# A minibinder against the RhuM protein

Our target is the RhuM protein from Prevotellaceae: MKRNIIKVSDYSVTLTGNNIWMTYWEIAEAFNVIPASVNRTIKRMFKENVFSECEHSKYIRLSNGNHAYVYSLDVVIAISFKYRTHYTDMFRKWLTDKVKEQHPPVFISFQTKDLYGC

Our starting design is a 66-residue minibinder: SSKSLSEIIIAAFYAVLEKMKEGKLSKKVVEEILEEYMEKYNLSKKQFEFLLELVADFVAFVKENQ

Predicted structure:
């Protein structure tokens, strides 16, 4: 599966493309959070039905040959608000700037990925 | 029309920022916005509660960085 990830530096947020799907440790690395903590929080959100598993997670083969779950941008955004680190602050600022650049007409024309149930 | 949860999050953030700019944001206004979204997008109670918490965190972040 071709997928992209988010990386956060001291100066910028970088996306490798528009199809964001990240493992829990990739999310943890981006935000400088303990990977086990991120994994537990993600699993809790799915258990509580905040996220539909088929819409927001995939089980894929990674480039190194191992298999793992990857999670949607929605999950990544949610995690960025659950933790307080320098890098989550950078990401939230970047997201706020992106939201401020939107206008109601542009938002209405925003392309949807809306597969109910998968 | 249906929207992904990330699109609904972004819509909620935009709506909240507009209310903040107008000086009209309150807890009640946030709840009204999200209640409208719950009906429009057929959100579950858990998704509503998640969005409410997320928007509150977003508002706190924005106020801290103004």
């Amino acid at each position: 599966m071709k997928r992209n990830i988010i990386k956060v530096s001291d100066y910028s947020v970088t996306l490798t493309g528009n199809n964001i799907w990240m493992t829990y440790w990739e999310i943890a690395e981006a935000f400088n959070v303990i990977p086990a903590s991120v994994n537990r929080t993600i699993k809790r959100m799915f258990k509580e039905n905040v996220f539909s598993e088929c819409e927001h997670s995939k089980y894929i083969r990674l480039s190194n040959g191992n298999h793992a779950y990857v999670y949607s941008l929605d999950v990544v955004i949610a995690i960025s608000f659950k933790y307080r680190t320098h890098y989550t602050d950078m990401f939230r600022k970047w997201l706020t700037d992106k939201v401020k650049e939107q206008h109601p007409p542009v938002f209405i024309s925003f392309q949807t990925k809306d597969l109910y149930g998968c | 029309s249906s929207k992904s949860l990330s699109e609904i999050i972004i819509a909620a953030f935009y709506a909240v920022l507009e209310k903040m700019k107008e000086g009209k944001l309150s807890k009640k206004v946030v709840e009204e916005i999200l209640e409208e979204y719950m009906e429009k997008y057929n959100l579950s109670k858990k998704q509503f509660e998640f969005l409410l918490e997320l928007v509150a965190d977003f508002v706190a972040f924005v106020k801290e960085n103004q």

The site is largely helical, with a nonpolar surface around target Phe51, Phe81, Leu95 and Val99 and charges at Asp74, Lys82 and Arg84. The binder meets it with helices 1 and 3. Each mutant is built on, and compared with, the best so far, which we call the working design. All structures and binding effects here are model predictions, and experiments might show something different.

## The surface around target Phe81 and Phe51

We begin with F13V and F58V, a pair predicted to destabilize the complex. Binder Phe13 lies against target Phe81, Leu95 and Val99, and binder Phe58 meets the same Phe81 from helix 3. With valines, the binder cannot be placed reliably, perhaps because they are too short to cover this surface.

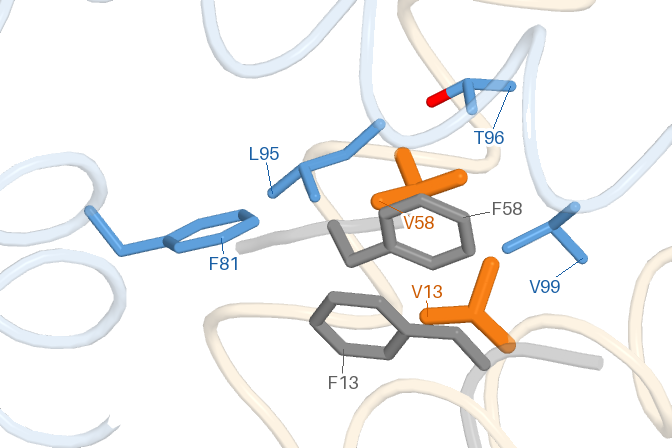
F13V and F58V near target Phe81, Leu95 and Val99, with old side chains gray, new ones orange and target residues blue. The close-ups each come from a single predicted structure, whose polar contacts are dashed; only those that persist from model to model count as bonds in the text.

F50E is also predicted to destabilize the complex. Binder Phe50 rests on target Val50, Phe51 and Ala78, while the mutant has no dependable binding position. The likely cost is putting a charge against nonpolar side chains.

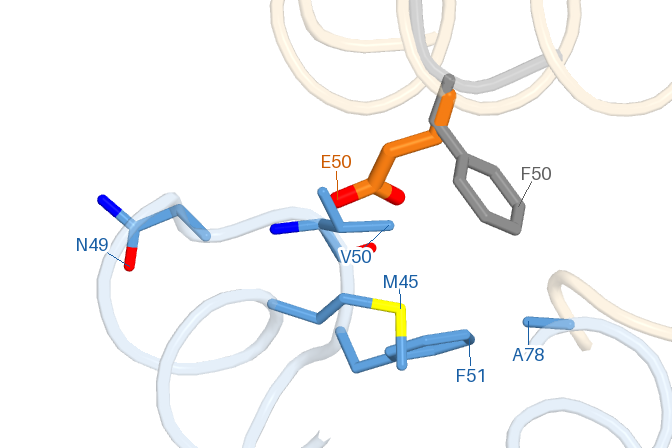
F50E, laid onto the earlier pose, near target Val50, Phe51 and Ala78.

For K46H with D57F, the prediction is again a less stable complex. Binder Lys46 only grazes target Glu48, Asn49 and Val50, and binder Asp57 lies against target Phe81. Another ring might seem welcome there, but the mutant's placement is too uncertain to explain the loss. We keep the starting design.

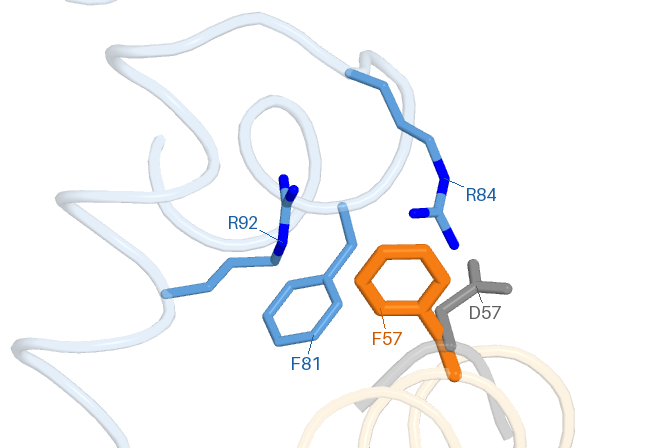
D57F near target Phe81, Arg84 and Arg92.

## Helix 1 at target Asp74

Now take S6T, which is predicted to stabilize the complex greatly. Binder Ser6 hydrogen-bonds to target Asp74. Threonine bonds to that residue's backbone and also nestles against target Leu73 and Asp74. Its extra methyl group probably adds packing without sacrificing the hydroxyl. Although binder Tyr14 loses touch with target His103 and Pro104, this becomes the working design.

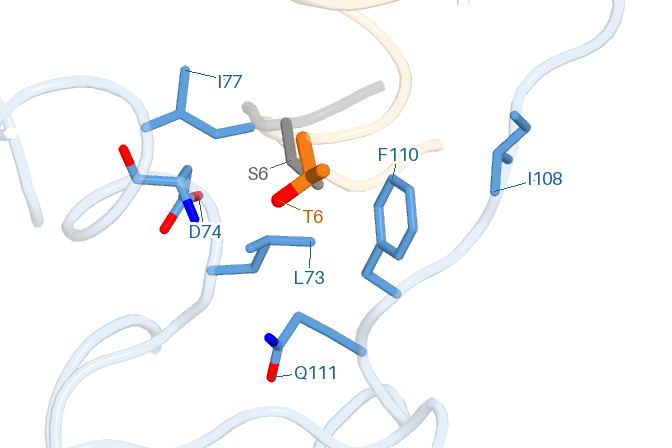
S6T near target Leu73, Asp74 and Ile108.

## Helix 3 at the target's Phe51 loop

Together, K46S and E53M are predicted to stabilize the complex. Where binder Lys46 hardly reached the target, serine contacts target Phe51 and hydrogen-bonds to Glu55 and the Ser52 backbone. Binder Glu53, by now only brushing target Lys82, becomes a methionine lying on target Met45 and Phe51.

The binder shifts, and its Ser44 gains a hydrogen bond to target Glu55, while its Thr6 loses the backbone bond and its Phe13 leaves target Phe81. A short polar residue and a flexible nonpolar one may fit this loop more closely, though we cannot divide the credit. We carry both forward.

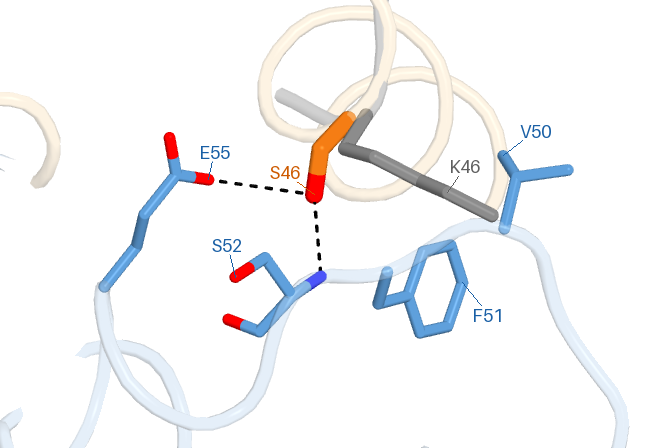
K46S near target Phe51, Ser52 and Glu55, with the old binder laid onto the new pose.

Next come A11N and F50A, and they are predicted to stabilize the complex further. Binder position 11 has no lasting target contact before or after. Binder Phe50 had spread across target Met45, Phe46, Phe51, His56, Asp74 and Val75, whereas alanine touches just Val50 and Phe51.

Binder Ser44 and Ser46 lose their bonds to target Glu55, but binder Thr6 and Ile10 gain target Ile108, and binder Leu17 gains target Val99. A small residue at position 50 may let helix 1 settle better, without the charge that glutamate brought. Both mutations join the working design.

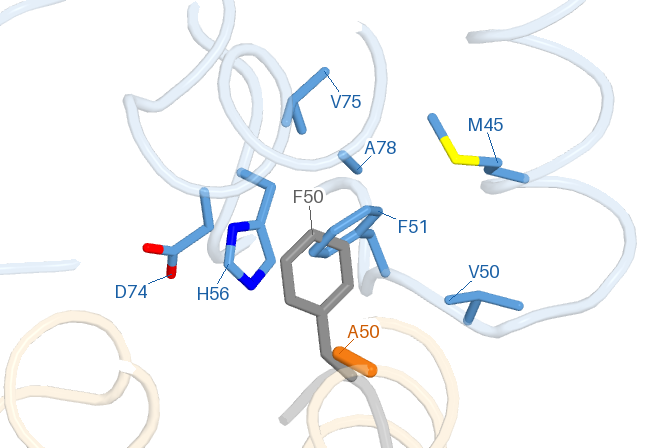
F50A near target Val50, Phe51 and His56.

## The ends of helix 3 and the binder's N-terminus

N11H with F61I is predicted to destabilize the complex severely. Binder Asn11 has no steady target partner, but binder Phe61 sits against target Phe81, Arg92 and Lys93. The mutant finds no convincing arrangement. Losing the ring is the likelier cause, since aromatic faces suit both other rings and long, positively charged side chains.

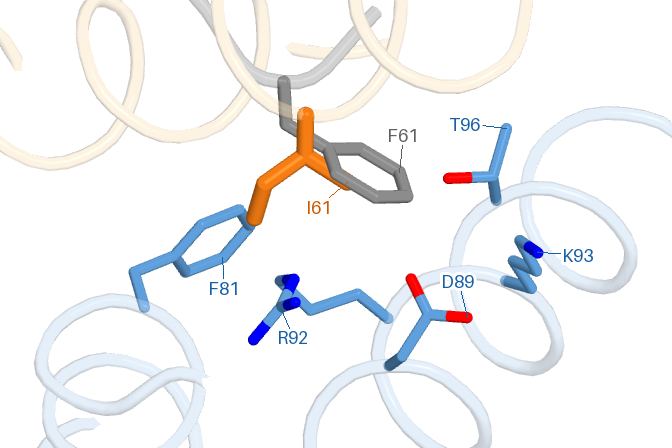
F61I, laid onto the earlier pose, near target Phe81, Arg92 and Lys93.

With S2H and Q47N, predicted stability stays about the same. Binder position 2 loses a faint contact with target Lys113. Binder Gln47 hydrogen-bonds to target Glu55, while the shorter asparagine only skims Glu55 and His56. New contacts from binder Leu5 and Thr6 to target Asp74 may compensate. We keep neither mutation.

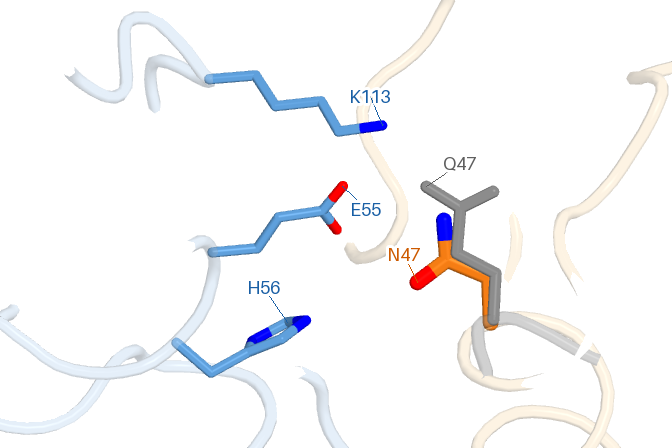
Q47N near target Glu55, His56 and Lys113.

F61Y alone is predicted to leave the complex about as stable as before. Tyrosine still meets target Phe81 and Arg92, though no longer Lys93. This suggests that the ring matters and the hydroxyl adds little. Binder Phe61 stays.

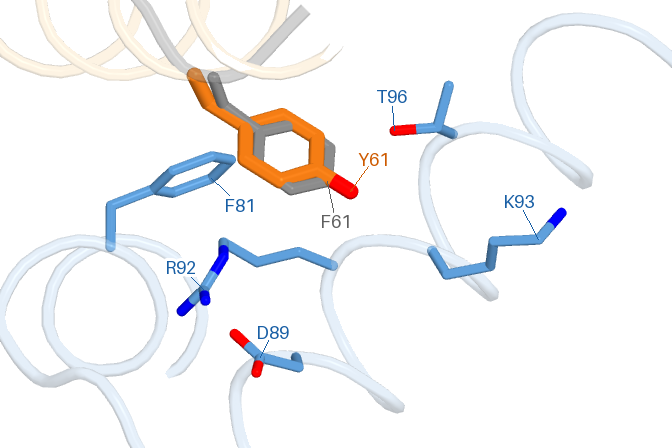
F61Y near target Phe81, Arg92 and Lys93.

S1N makes no appreciable difference to predicted stability. Neither serine nor asparagine at the binder's tip holds on to the target, so the working design is unchanged.

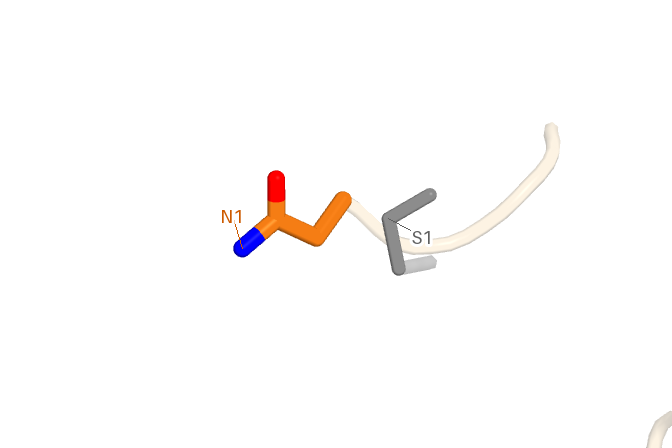
S1N, with no target residue close enough to be drawn.

## The rings beside target Phe81

Combining L5M and F13L is predicted to destabilize the complex sharply. Binder Leu5 only brushes target His56 and Asp74, whereas binder Phe13 covers target Phe81, Leu95 and Val99 in the working design. The mutant cannot be positioned with confidence. Leucine, like valine earlier, may be too small to replace the ring, although neither is tested alone.

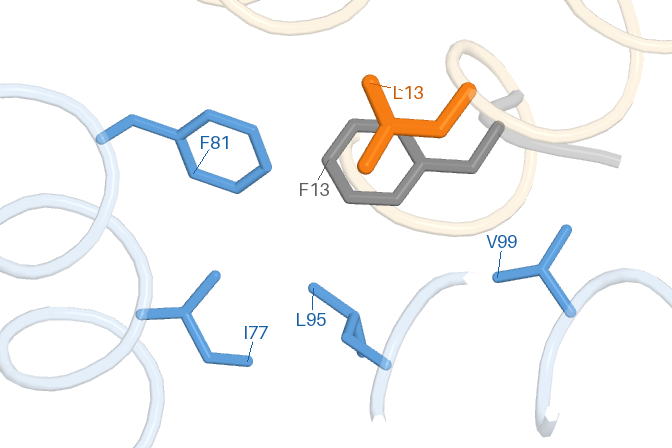
F13L near target Phe81, Leu95 and Val99.

When Q47N and F61Y come together, predicted stability hardly moves. As before, binder Asn47 gives up the bond to target Glu55, binder Tyr61 retains target Phe81 and Arg92, and binder Leu5 and Thr6 gain contacts with target Asp74. We leave this pair behind.

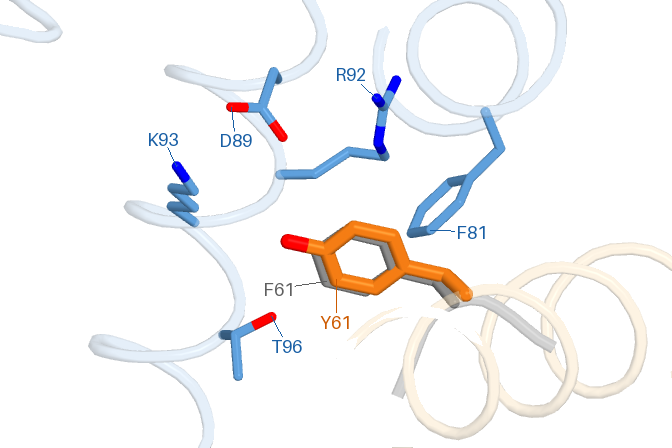
F61Y among target Phe81, Asp89, Arg92 and Lys93.

For N11S with F61R, a large destabilization is predicted. Binder Asn11 has no steady target contact to lose, but the ring against target Phe81, Arg92 and Lys93 is gone, and no reliable placement emerges. Arginine may also be repelled by those basic residues.

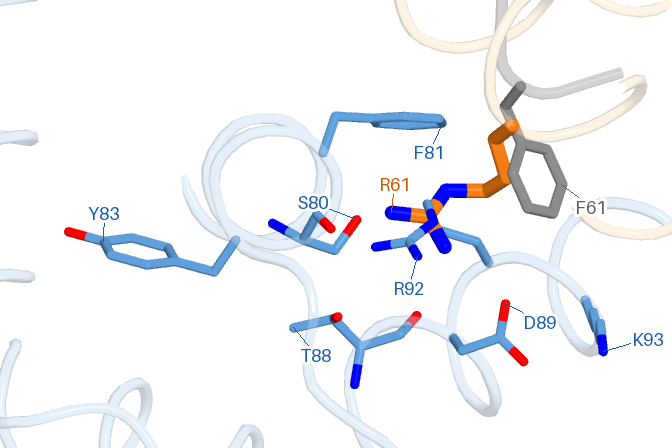
F61R, laid onto the earlier pose, near target Phe81, Arg92 and Lys93.

## Along the target helix from Leu73 to Ala78

T6Y with N11Y is predicted to destabilize the complex strongly. Binder Thr6 touches target Leu73 and Ile108 and hydrogen-bonds to Asp74. Tyrosine keeps Leu73 and reaches target Trp94, but loses that bond, while binder Tyr11 meets target Gln102. The binder shifts, and its Glu7 and Ile10 come away from target Ile108. Bulky rings may buy new contacts at the expense of a better overall fit.

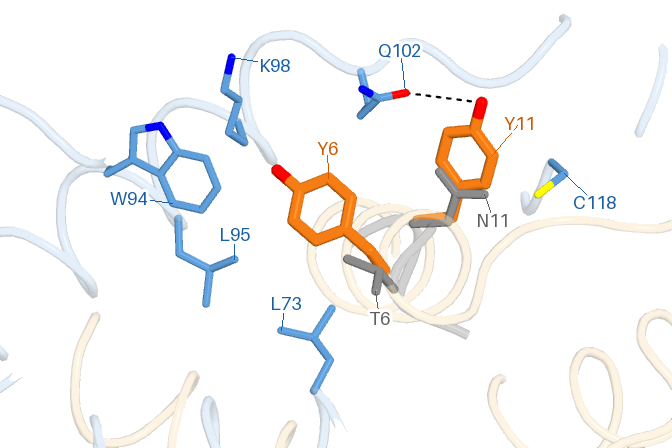
T6Y and N11Y near target Leu73, Trp94 and Gln102, with the old binder laid onto the new pose.

K3L and L5F are predicted neither to stabilize nor to destabilize the complex appreciably. Binder position 3 grazes target Lys113 either way. Binder Phe5 rests on target His56, which leucine only brushed, but binder Thr6 loses target Ile108. These changes may cancel, and we adopt neither mutation.

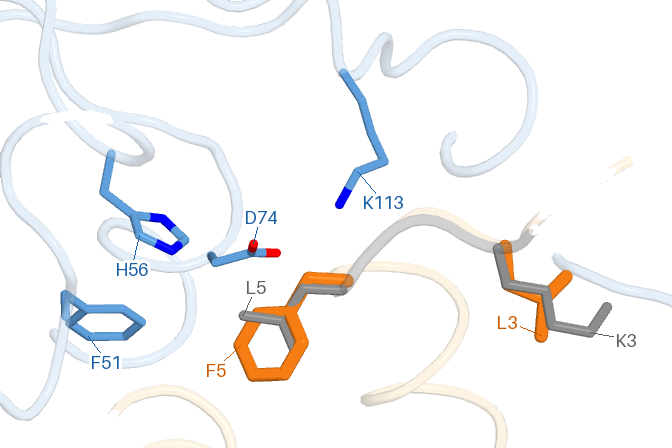
L5F and K3L near target His56, Asp74 and Lys113.

With L5Y and L54W, the complex is predicted to become much less stable. Binder Leu5 makes only light contact, while binder Leu54 fits against target Ile77 and Ala78. The mutant's position is left uncertain. Since position 5 has just tolerated a ring, crowding by tryptophan is the more plausible explanation.

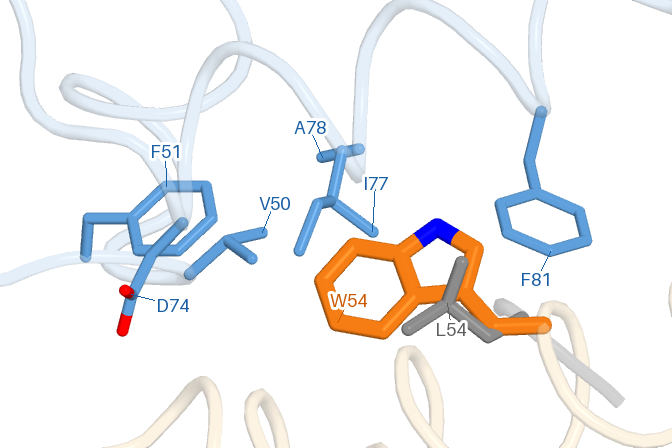
L54W near target Ile77, Ala78 and Phe81.

## The whole interface

The best design carries S6T, A11N, K46S, F50A and E53M, and is predicted to form a far more stable complex than the starting design, with a confidently modelled interface.

Its sequence is: SSKSLTEIIINAFYAVLEKMKEGKLSKKVVEEILEEYMEKYNLSKSQFEALLMLVADFVAFVKENQ

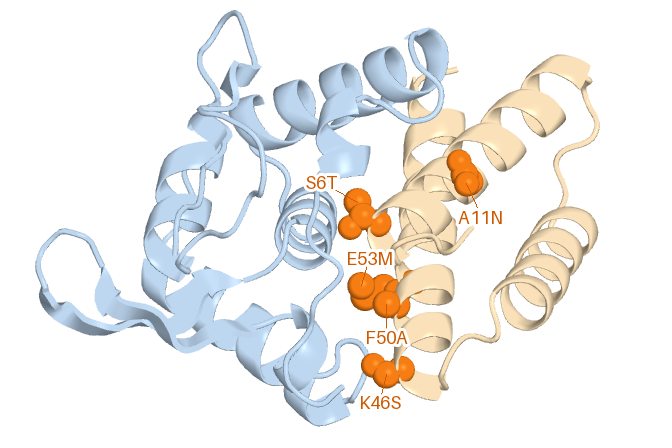
The final complex, with the target pale blue, the binder pale orange and side chains that differ from the start as orange spheres.

So what does this target want? The predictions favor a nonpolar center, with binder Phe13, Phe58 and an aromatic residue at 61 around target Phe81. Binder Ile10, Tyr14 and Leu17 cover target Val99, and binder Leu54 meets target Ile77 and Ala78. Alongside, binder Asp57 and Glu64 form salt bridges with target Lys82 and Arg84, respectively.

The clearest single predicted gain is threonine at binder position 6, which combines compact packing with a hydrogen bond to target Asp74. At the target's Phe51 loop, the predictions favor a binder with a small hydrogen-bonding residue at 46, a small nonpolar one at 50 and a flexible nonpolar one at 53, though each arrives as part of a pair.

They argue against a negative charge at binder position 50. With the caution due to paired mutations, they also argue against shrinking the rings at 13 and 58, removing the ring at 61, or putting bulky aromatics at 6, 54 or 57.